A nanobody against a helical face of a bacterial DUF3791 protein

A phenylalanine stands out from a helix of the target, a bacterial DUF3791 domain-containing protein, in a nonpolar patch bordered by acidic residues and lysines. A nanobody (VHH) is modelled against this patch and then altered, each variant being made from the working design, the best one up to that point. The binding effects described here, like the structures behind them, are computed predictions and have not been measured.

Target sequence: MVKKLKLPEGEGGMTKTDRNILEYIVVCISEFAVRYGMHMKDAYIYLKQYKGIEFLKEFYDVEHTLSFDDVLDDLYAICRKNGGAA

Starting nanobody: DVQLQASGGGSVQAGGSLRLSCVASQNLDSNTKFGWYRQVPGSQRERVALISKRYTVYAGSVEGRFTISRDNAKNSIYLQMNNLKPEDSAVYYCRAFLRRNYWGQGTQVTVSS

This is the structural model for those sequences.
Amino acid sequence: MVKKLKLPEGEGGMTKTDRNILEYIVVCISEFAVRYGMHMKDAYIYLKQYKGIEFLKEFYDVEHTLSFDDVLDDLYAICRKNGGAA
Amino acid sequence: DVQLQASGGGSVQAGGSLRLSCVASQNLDSNTKFGWYRQVPGSQRERVALISKRYTVYAGSVEGRFTISRDNAKNSIYLQMNNLKPEDSAVYYCRAFLRRNYWGQGTQVTVSS
């Protein structure tokens, strides 16, 4: 009998809050790419590598209430603190 | 109900320092997030600093001059403000991010030239 590994929860297991956070992160990546003149894939890689994505998840309750100018300033600062060159 | 009491404001000369304190009325989970905000009359409150278990974030205008910290044993959050400038003059508020938003009473900071 083959041992069956359970894959991570799919689309149907995501809470409404988790979906809202994911959607917000996607928008933040897009806005970051526009502000800093990056391809969206490169913005995602940069934000993931330098703790930007972790920051958005951690502070979602605050950041989604701010203007994108404020959010992008926060992302730039966090990434620089964690080794980013922007 | 949680009450937050901010203190430590006052008048200082430019280049001076102040330390703000915010004390919660009851023990809060170590995962609770906090922030300091400031407001001048006629403007919206602006974010000054945020703290979580893993991260601190500062407004660009205060980066390198202000430090947010917490002391869980004292149920307290602090804002150390160094090299103060007249544009830092405002009422400062602490905020706890819980099921409800909890704001402290403000403490006035006045920086003279």

Residues are numbered sequentially along each chain, without an antibody numbering scheme. The phenylalanine is target F59, and in the starting model it meets binder K33 from CDR1 and L50, S52 and Y55 from CDR2. Binder V57 lies against target F55, D74 and I78, while F97 in CDR3 rests on target V62. At the polar border, the binder's framework residue R47 pairs with target D74, binder R54 pairs with target E54, and the backbone of binder T56 hydrogen-bonds to target K81.

1. L50F+Y55E is predicted to diminish binding. In the starting design, binder L50 covers target F59 and V62, and binder Y55 lies across target E54, F55, E58 and F59, with a hydrogen bond to E54. Glutamate gives up that ring and brings negative charge to an acidic surface, a plausible liability. The variant has no reliable bound model, however, and the bulkier residue at 50 may share the blame.

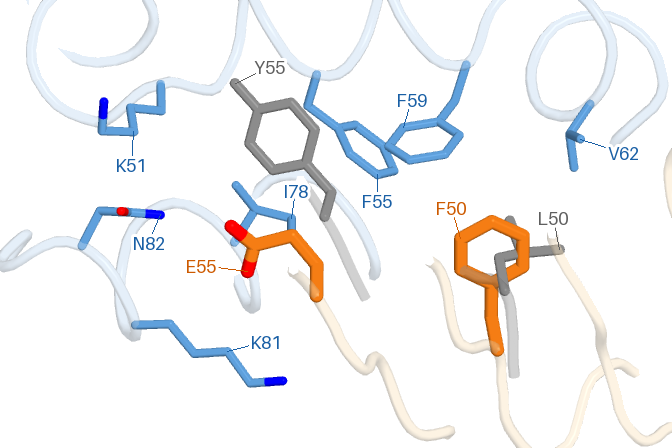
L50F+Y55E near target F55, F59, V62 and I78, with old side chains in gray, new ones in orange and target residues in blue. The close-ups each come from a single predicted structure, whose polar contacts are dashed; the text counts only contacts that most of the models share.

2. With Y55Q alone, predicted binding is weaker. Glutamine is uncharged and can still form hydrogen bonds, but it lacks the flat face that tyrosine lays against target F55 and F59. Although its own contacts are uncertain, the result suggests that hydrogen-bonding ability is no substitute for the ring.

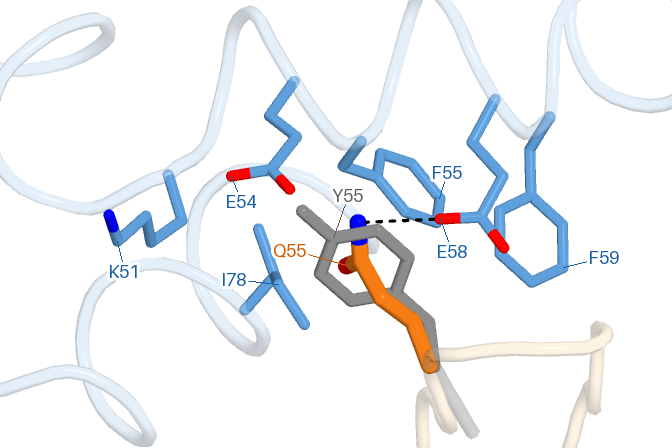
Y55Q among target K51, E54, F55, E58, F59 and I78.

3. K33I gives weaker predicted binding. The binder's lysine runs alongside target E58 and F59, offering a flexible hydrocarbon stem to the ring and a positive tip to the acidic surroundings. Isoleucine cannot be placed with confidence, but it offers only hydrocarbon, on a shorter and branched frame, which probably suits this mixed surface less well.

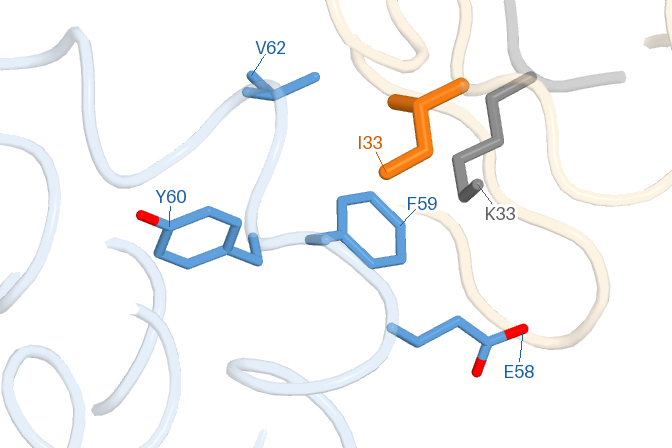
K33I beside target E58, F59, Y60 and V62.

4. L50W+R54K is predicted to diminish binding. Lysine keeps the charge with which binder R54 pairs with target E54, whereas tryptophan needs much more room than leucine occupies over target F59 and V62. Crowding is a reasonable guess, though the bound arrangement is unresolved and neither substitution is tested alone.

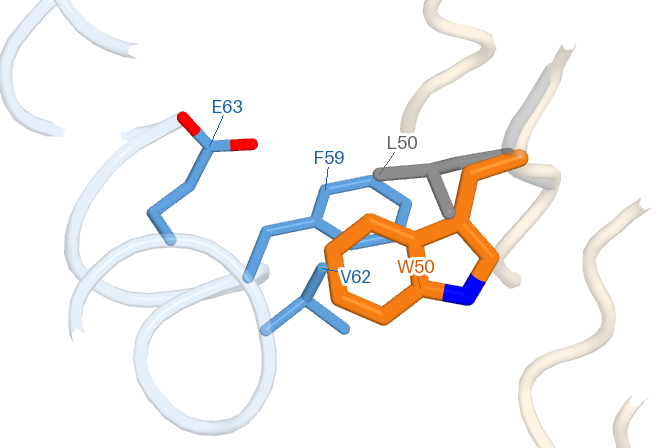
L50W laid onto the earlier design's pose, with target F59, V62 and E63.

5. For K33E+L50W, predicted binding is weaker. The large indole returns at binder position 50, now with a charge reversal next to target E58. Repulsion and crowding could each disturb the packing around target F59, and no dependable model of the complex is available to distinguish them.

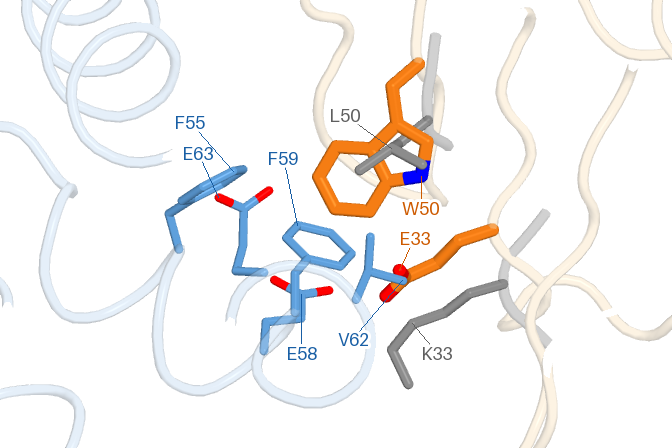
K33E+L50W with target F55, E58, F59, V62 and E63.

6. S52T is predicted to diminish binding. Binder S52 hydrogen-bonds to target E58 while sitting against target F59. Threonine keeps the hydroxyl and adds only a methyl group, yet the variant no longer docks convincingly. The position seems to leave little room, or to need a hydroxyl orientation that the branched side chain disfavors.

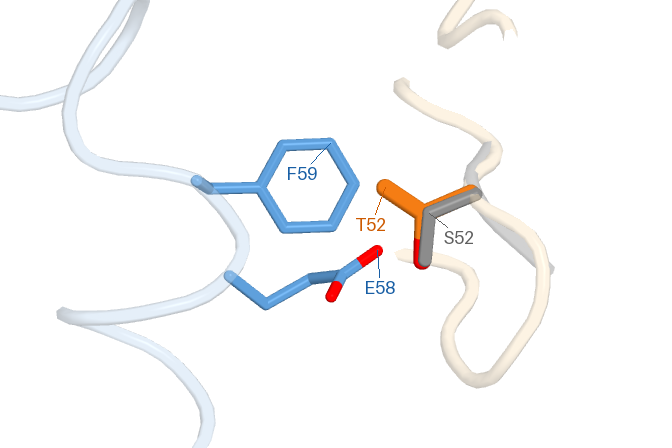
S52T superimposed on the earlier design's pose, beside target E58 and F59.

7. V57D+F97I yields weaker predicted binding. Binder V57 touches target F55, I78 and D74, so an aspartate in the same place would be partly shielded from water and close to another carboxylate. Isoleucine at 97 also removes the ring that rests on target V62. Both explanations are inferred from the old contacts, since the new ones are uncertain.

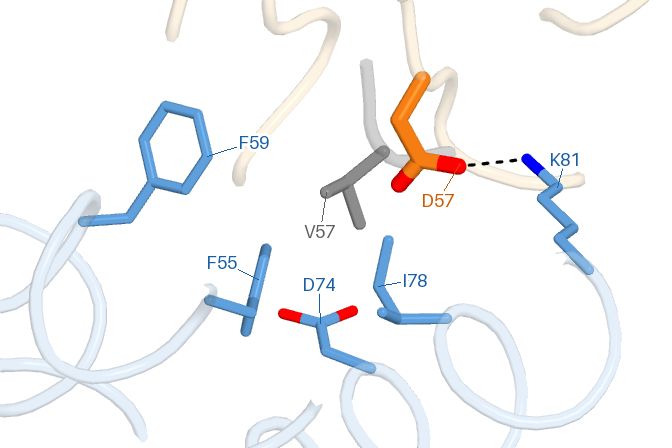
V57D among target F55, F59, D74, I78 and K81.

8. S52D+F97M is predicted to diminish binding. Ionized aspartate cannot donate the hydrogen bond that serine gives to target E58, and would be expected to repel that residue. Methionine meanwhile replaces a rigid ring on target V62 with a flexible chain. The variant's placement is unclear, as is the share of each substitution.

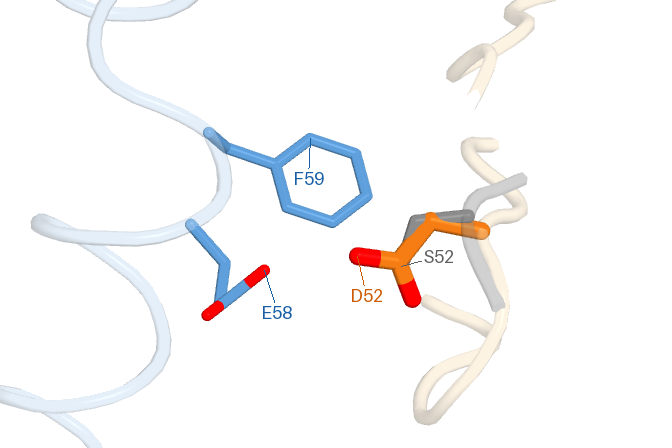
S52D next to target E58 and F59.

9. With I51Y+S52R, predicted binding is weaker. Binder I51 only grazes target F59, so a tyrosine there may act mainly on the nanobody's own structure. Arginine at 52 complements the charge of target E58 but may be too large for the space that serine fills. No trustworthy bound model emerges to check either idea.

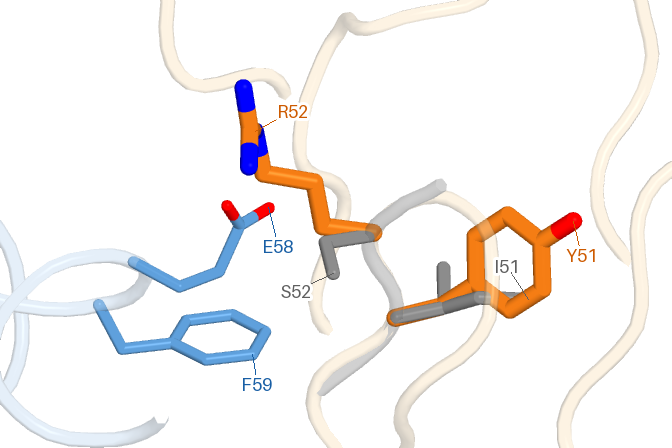
I51Y+S52R laid onto the earlier design's pose, with target E58 and F59.

10. R54H leaves predicted binding about the same. The salt bridge to target E54 disappears, and histidine instead lies against target E58, hydrogen-bonding to it through side chain and backbone. Binder K33 trades its contact with target E58 for a salt bridge to target D61, binder K53 gains a backbone hydrogen bond to target E58, and binder E63 pairs with target K81. Gains and losses apparently balance, and the starting nanobody remains the working design.

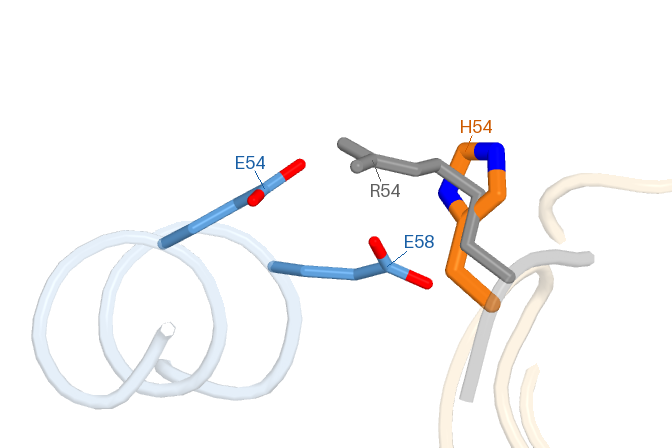
R54H with target E54 and E58.

11. Y55F+F97Y is predicted to boost binding greatly. Without its hydroxyl, binder residue 55 loses the hydrogen bond to target E54, but it keeps its packing and now also reaches target K51 and I78. Binder Y97 rests on target V62 as phenylalanine did, and binder K33 gains a salt bridge to target D61. A wholly nonpolar ring may settle more fully into the patch, though the effect cannot be assigned to either substitution alone. Both enter the working design.

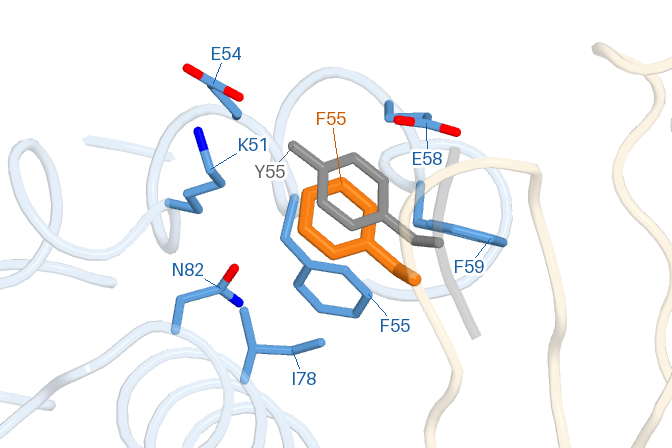
Y55F among target K51, E54, F55, E58, F59 and I78.

12. After Y58K, predicted binding is essentially unchanged. Binder Y58 only brushes target D74 and K81, and lysine keeps just a marginal contact with D74, forming no salt bridge. Neither side chain appears to contribute much at this edge of the interface, and the substitution is not kept.

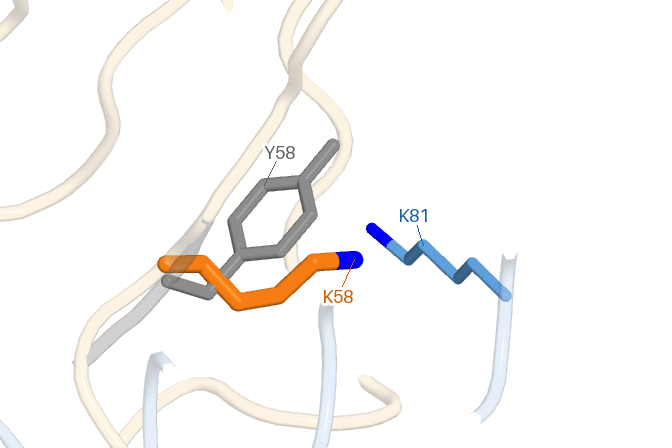
Y58K near target K81.

13. F55Y+V57D makes predicted binding much weaker. The hydroxyl returns to the binder's ring at 55, and aspartate again displaces the valine that lies against target F55, D74 and I78. The new contacts cannot be established. Both variants containing V57D fare poorly, which fits a need for a nonpolar residue there, but each carries another substitution.

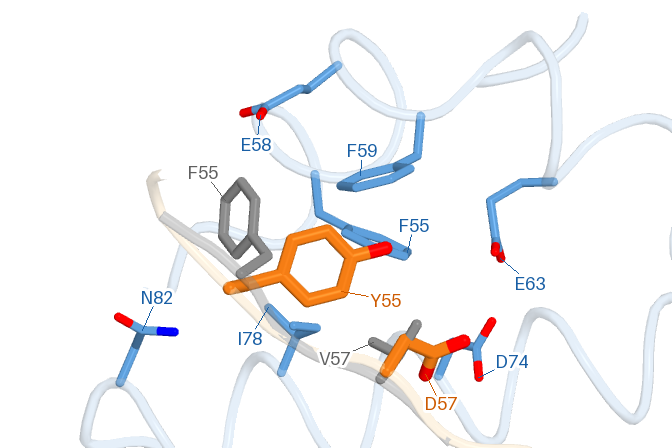
F55Y+V57D superimposed on the earlier design's pose, with target F55, E58, F59, D74 and I78.

14. S52F is predicted to diminish binding sharply. A new ring might seem a natural partner for target F59, but it sacrifices the hydrogen bond to target E58 and adds bulk where even threonine is unfavorable. The variant finds no well-defined position on the target. This single substitution strengthens the inference that binder position 52 needs a small side chain.

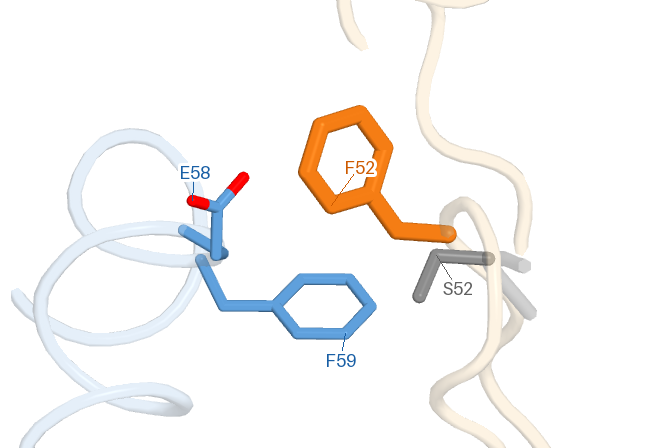
S52F beside target E58 and F59.

15. For K33I+N101S, predicted binding is far weaker. In the working design, binder K33 lies against target E58 and F59, hydrogen-bonds to the backbone of E58 and pairs with target D61. Isoleucine touches target F59 and V62 but makes none of those polar links. Binder residue 101 has no steady contact with the target before or after, so losing the lysine is the likelier cause, in agreement with variant 3.

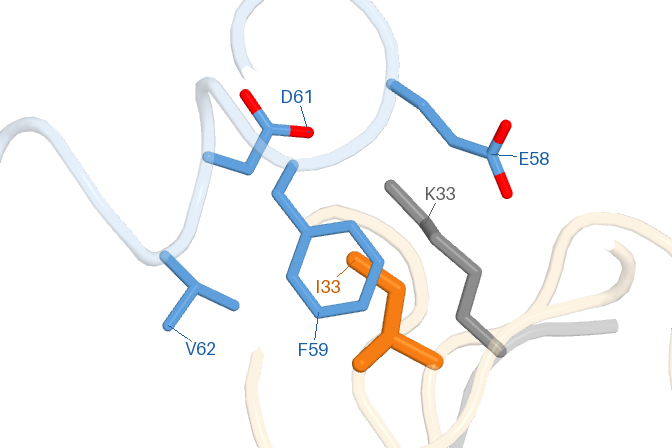
K33I with target E58, F59, D61 and V62.

16. S52D+T56N is predicted to diminish binding. Aspartate still touches target F59, but the hydrogen bond to target E58 gives way to a close approach of negative charges. Binder N56 keeps the backbone hydrogen bond to target K81 and adds one from its side chain. The penalty at 52 probably outweighs any benefit at 56, and neither substitution is retained.

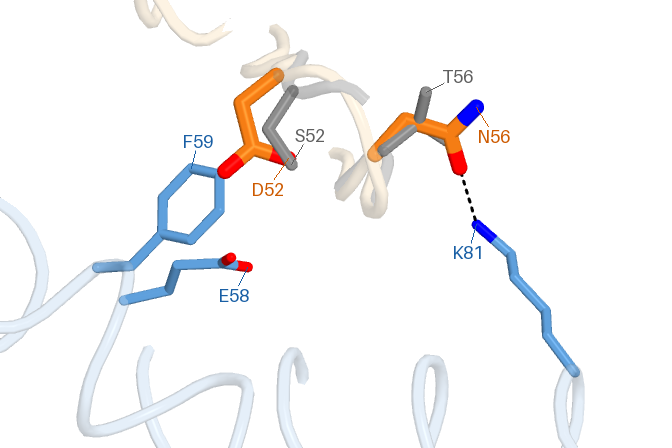
S52D+T56N with target E58, F59 and K81.

17. With Y58E, predicted binding is much stronger. Where tyrosine only skims target D74 and K81, the binder's new glutamate forms a salt bridge with K81. It is the only substitution, so the gain belongs to it. Since lysine here makes little difference, the benefit probably comes from the complementary charge more than from removing the ring. Y58E joins the working design.

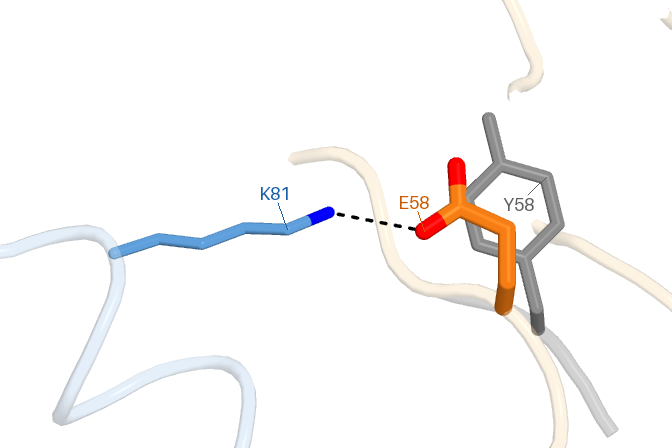
Y58E near target K81.

18. F55R+Y97F is predicted to diminish binding greatly. Arginine could in principle pair with target E54 or E58, but it replaces a ring that also lies against target F55, F59 and I78, and it would bring positive charge near target K51. Losing that ring is a plausible cause, although the bound geometry is uncertain and the reversal at 97 may contribute. The working design stays as it is.

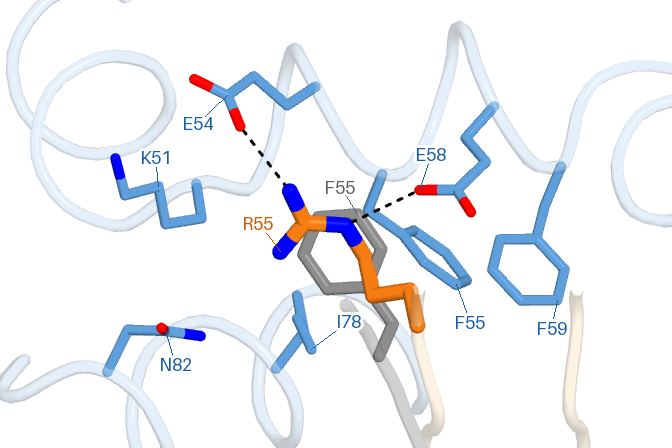
F55R among target K51, E54, F55, E58, F59 and I78.

The best design overall is variant 17, which carries Y55F+Y58E+F97Y relative to the start. Its predicted binding is much stronger than that of the starting nanobody, and its interface is modelled with confidence.

Final nanobody: DVQLQASGGGSVQAGGSLRLSCVASQNLDSNTKFGWYRQVPGSQRERVALISKRFTVEAGSVEGRFTISRDNAKNSIYLQMNNLKPEDSAVYYCRAYLRRNYWGQGTQVTVSS

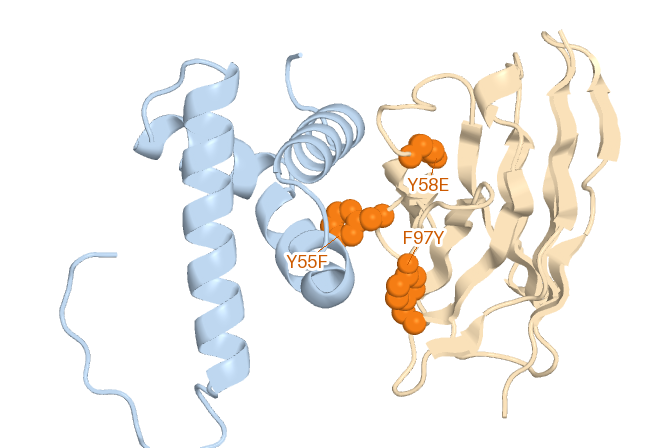
The whole final complex, with the target in pale blue, the binder in pale orange and the side chains that differ from the start as orange spheres.

Against this target, the predictions favor a closely fitted nonpolar center built mainly from CDR2. Binder position 55 favors an aromatic ring spanning target F55, F59 and I78, with L50 and V57 supplying moderate aliphatic bulk nearby and an aromatic residue at 97 covering target V62. Phenylalanine at 55 and tyrosine at 97 are supported as a pair. The cases for L50, V57 and a ring at 97 rest on variants with more than one substitution.

Around that center, the predictions favor polar groups matched to their immediate partners. The binder does best with a small serine at 52 donating a hydrogen bond to target E58, a lysine at 33 reaching past target F59 to the backbone of target E58, and a glutamate at 58 facing target K81. Binder R47 and R54 complement the acidic border, with histidine tolerated at 54, and T56 hydrogen-bonds to target K81.

The predictions argue against extra bulk at binder position 52 and probably 50, a purely nonpolar residue at 33, and a polar or charged chain in place of the ring at 55. Every variant with an acid at 33, 52, 55 or 57, all near target carboxylates, has weaker predicted binding. Added negative charge is favored at the edge of the interface, where target K81 can pair with it.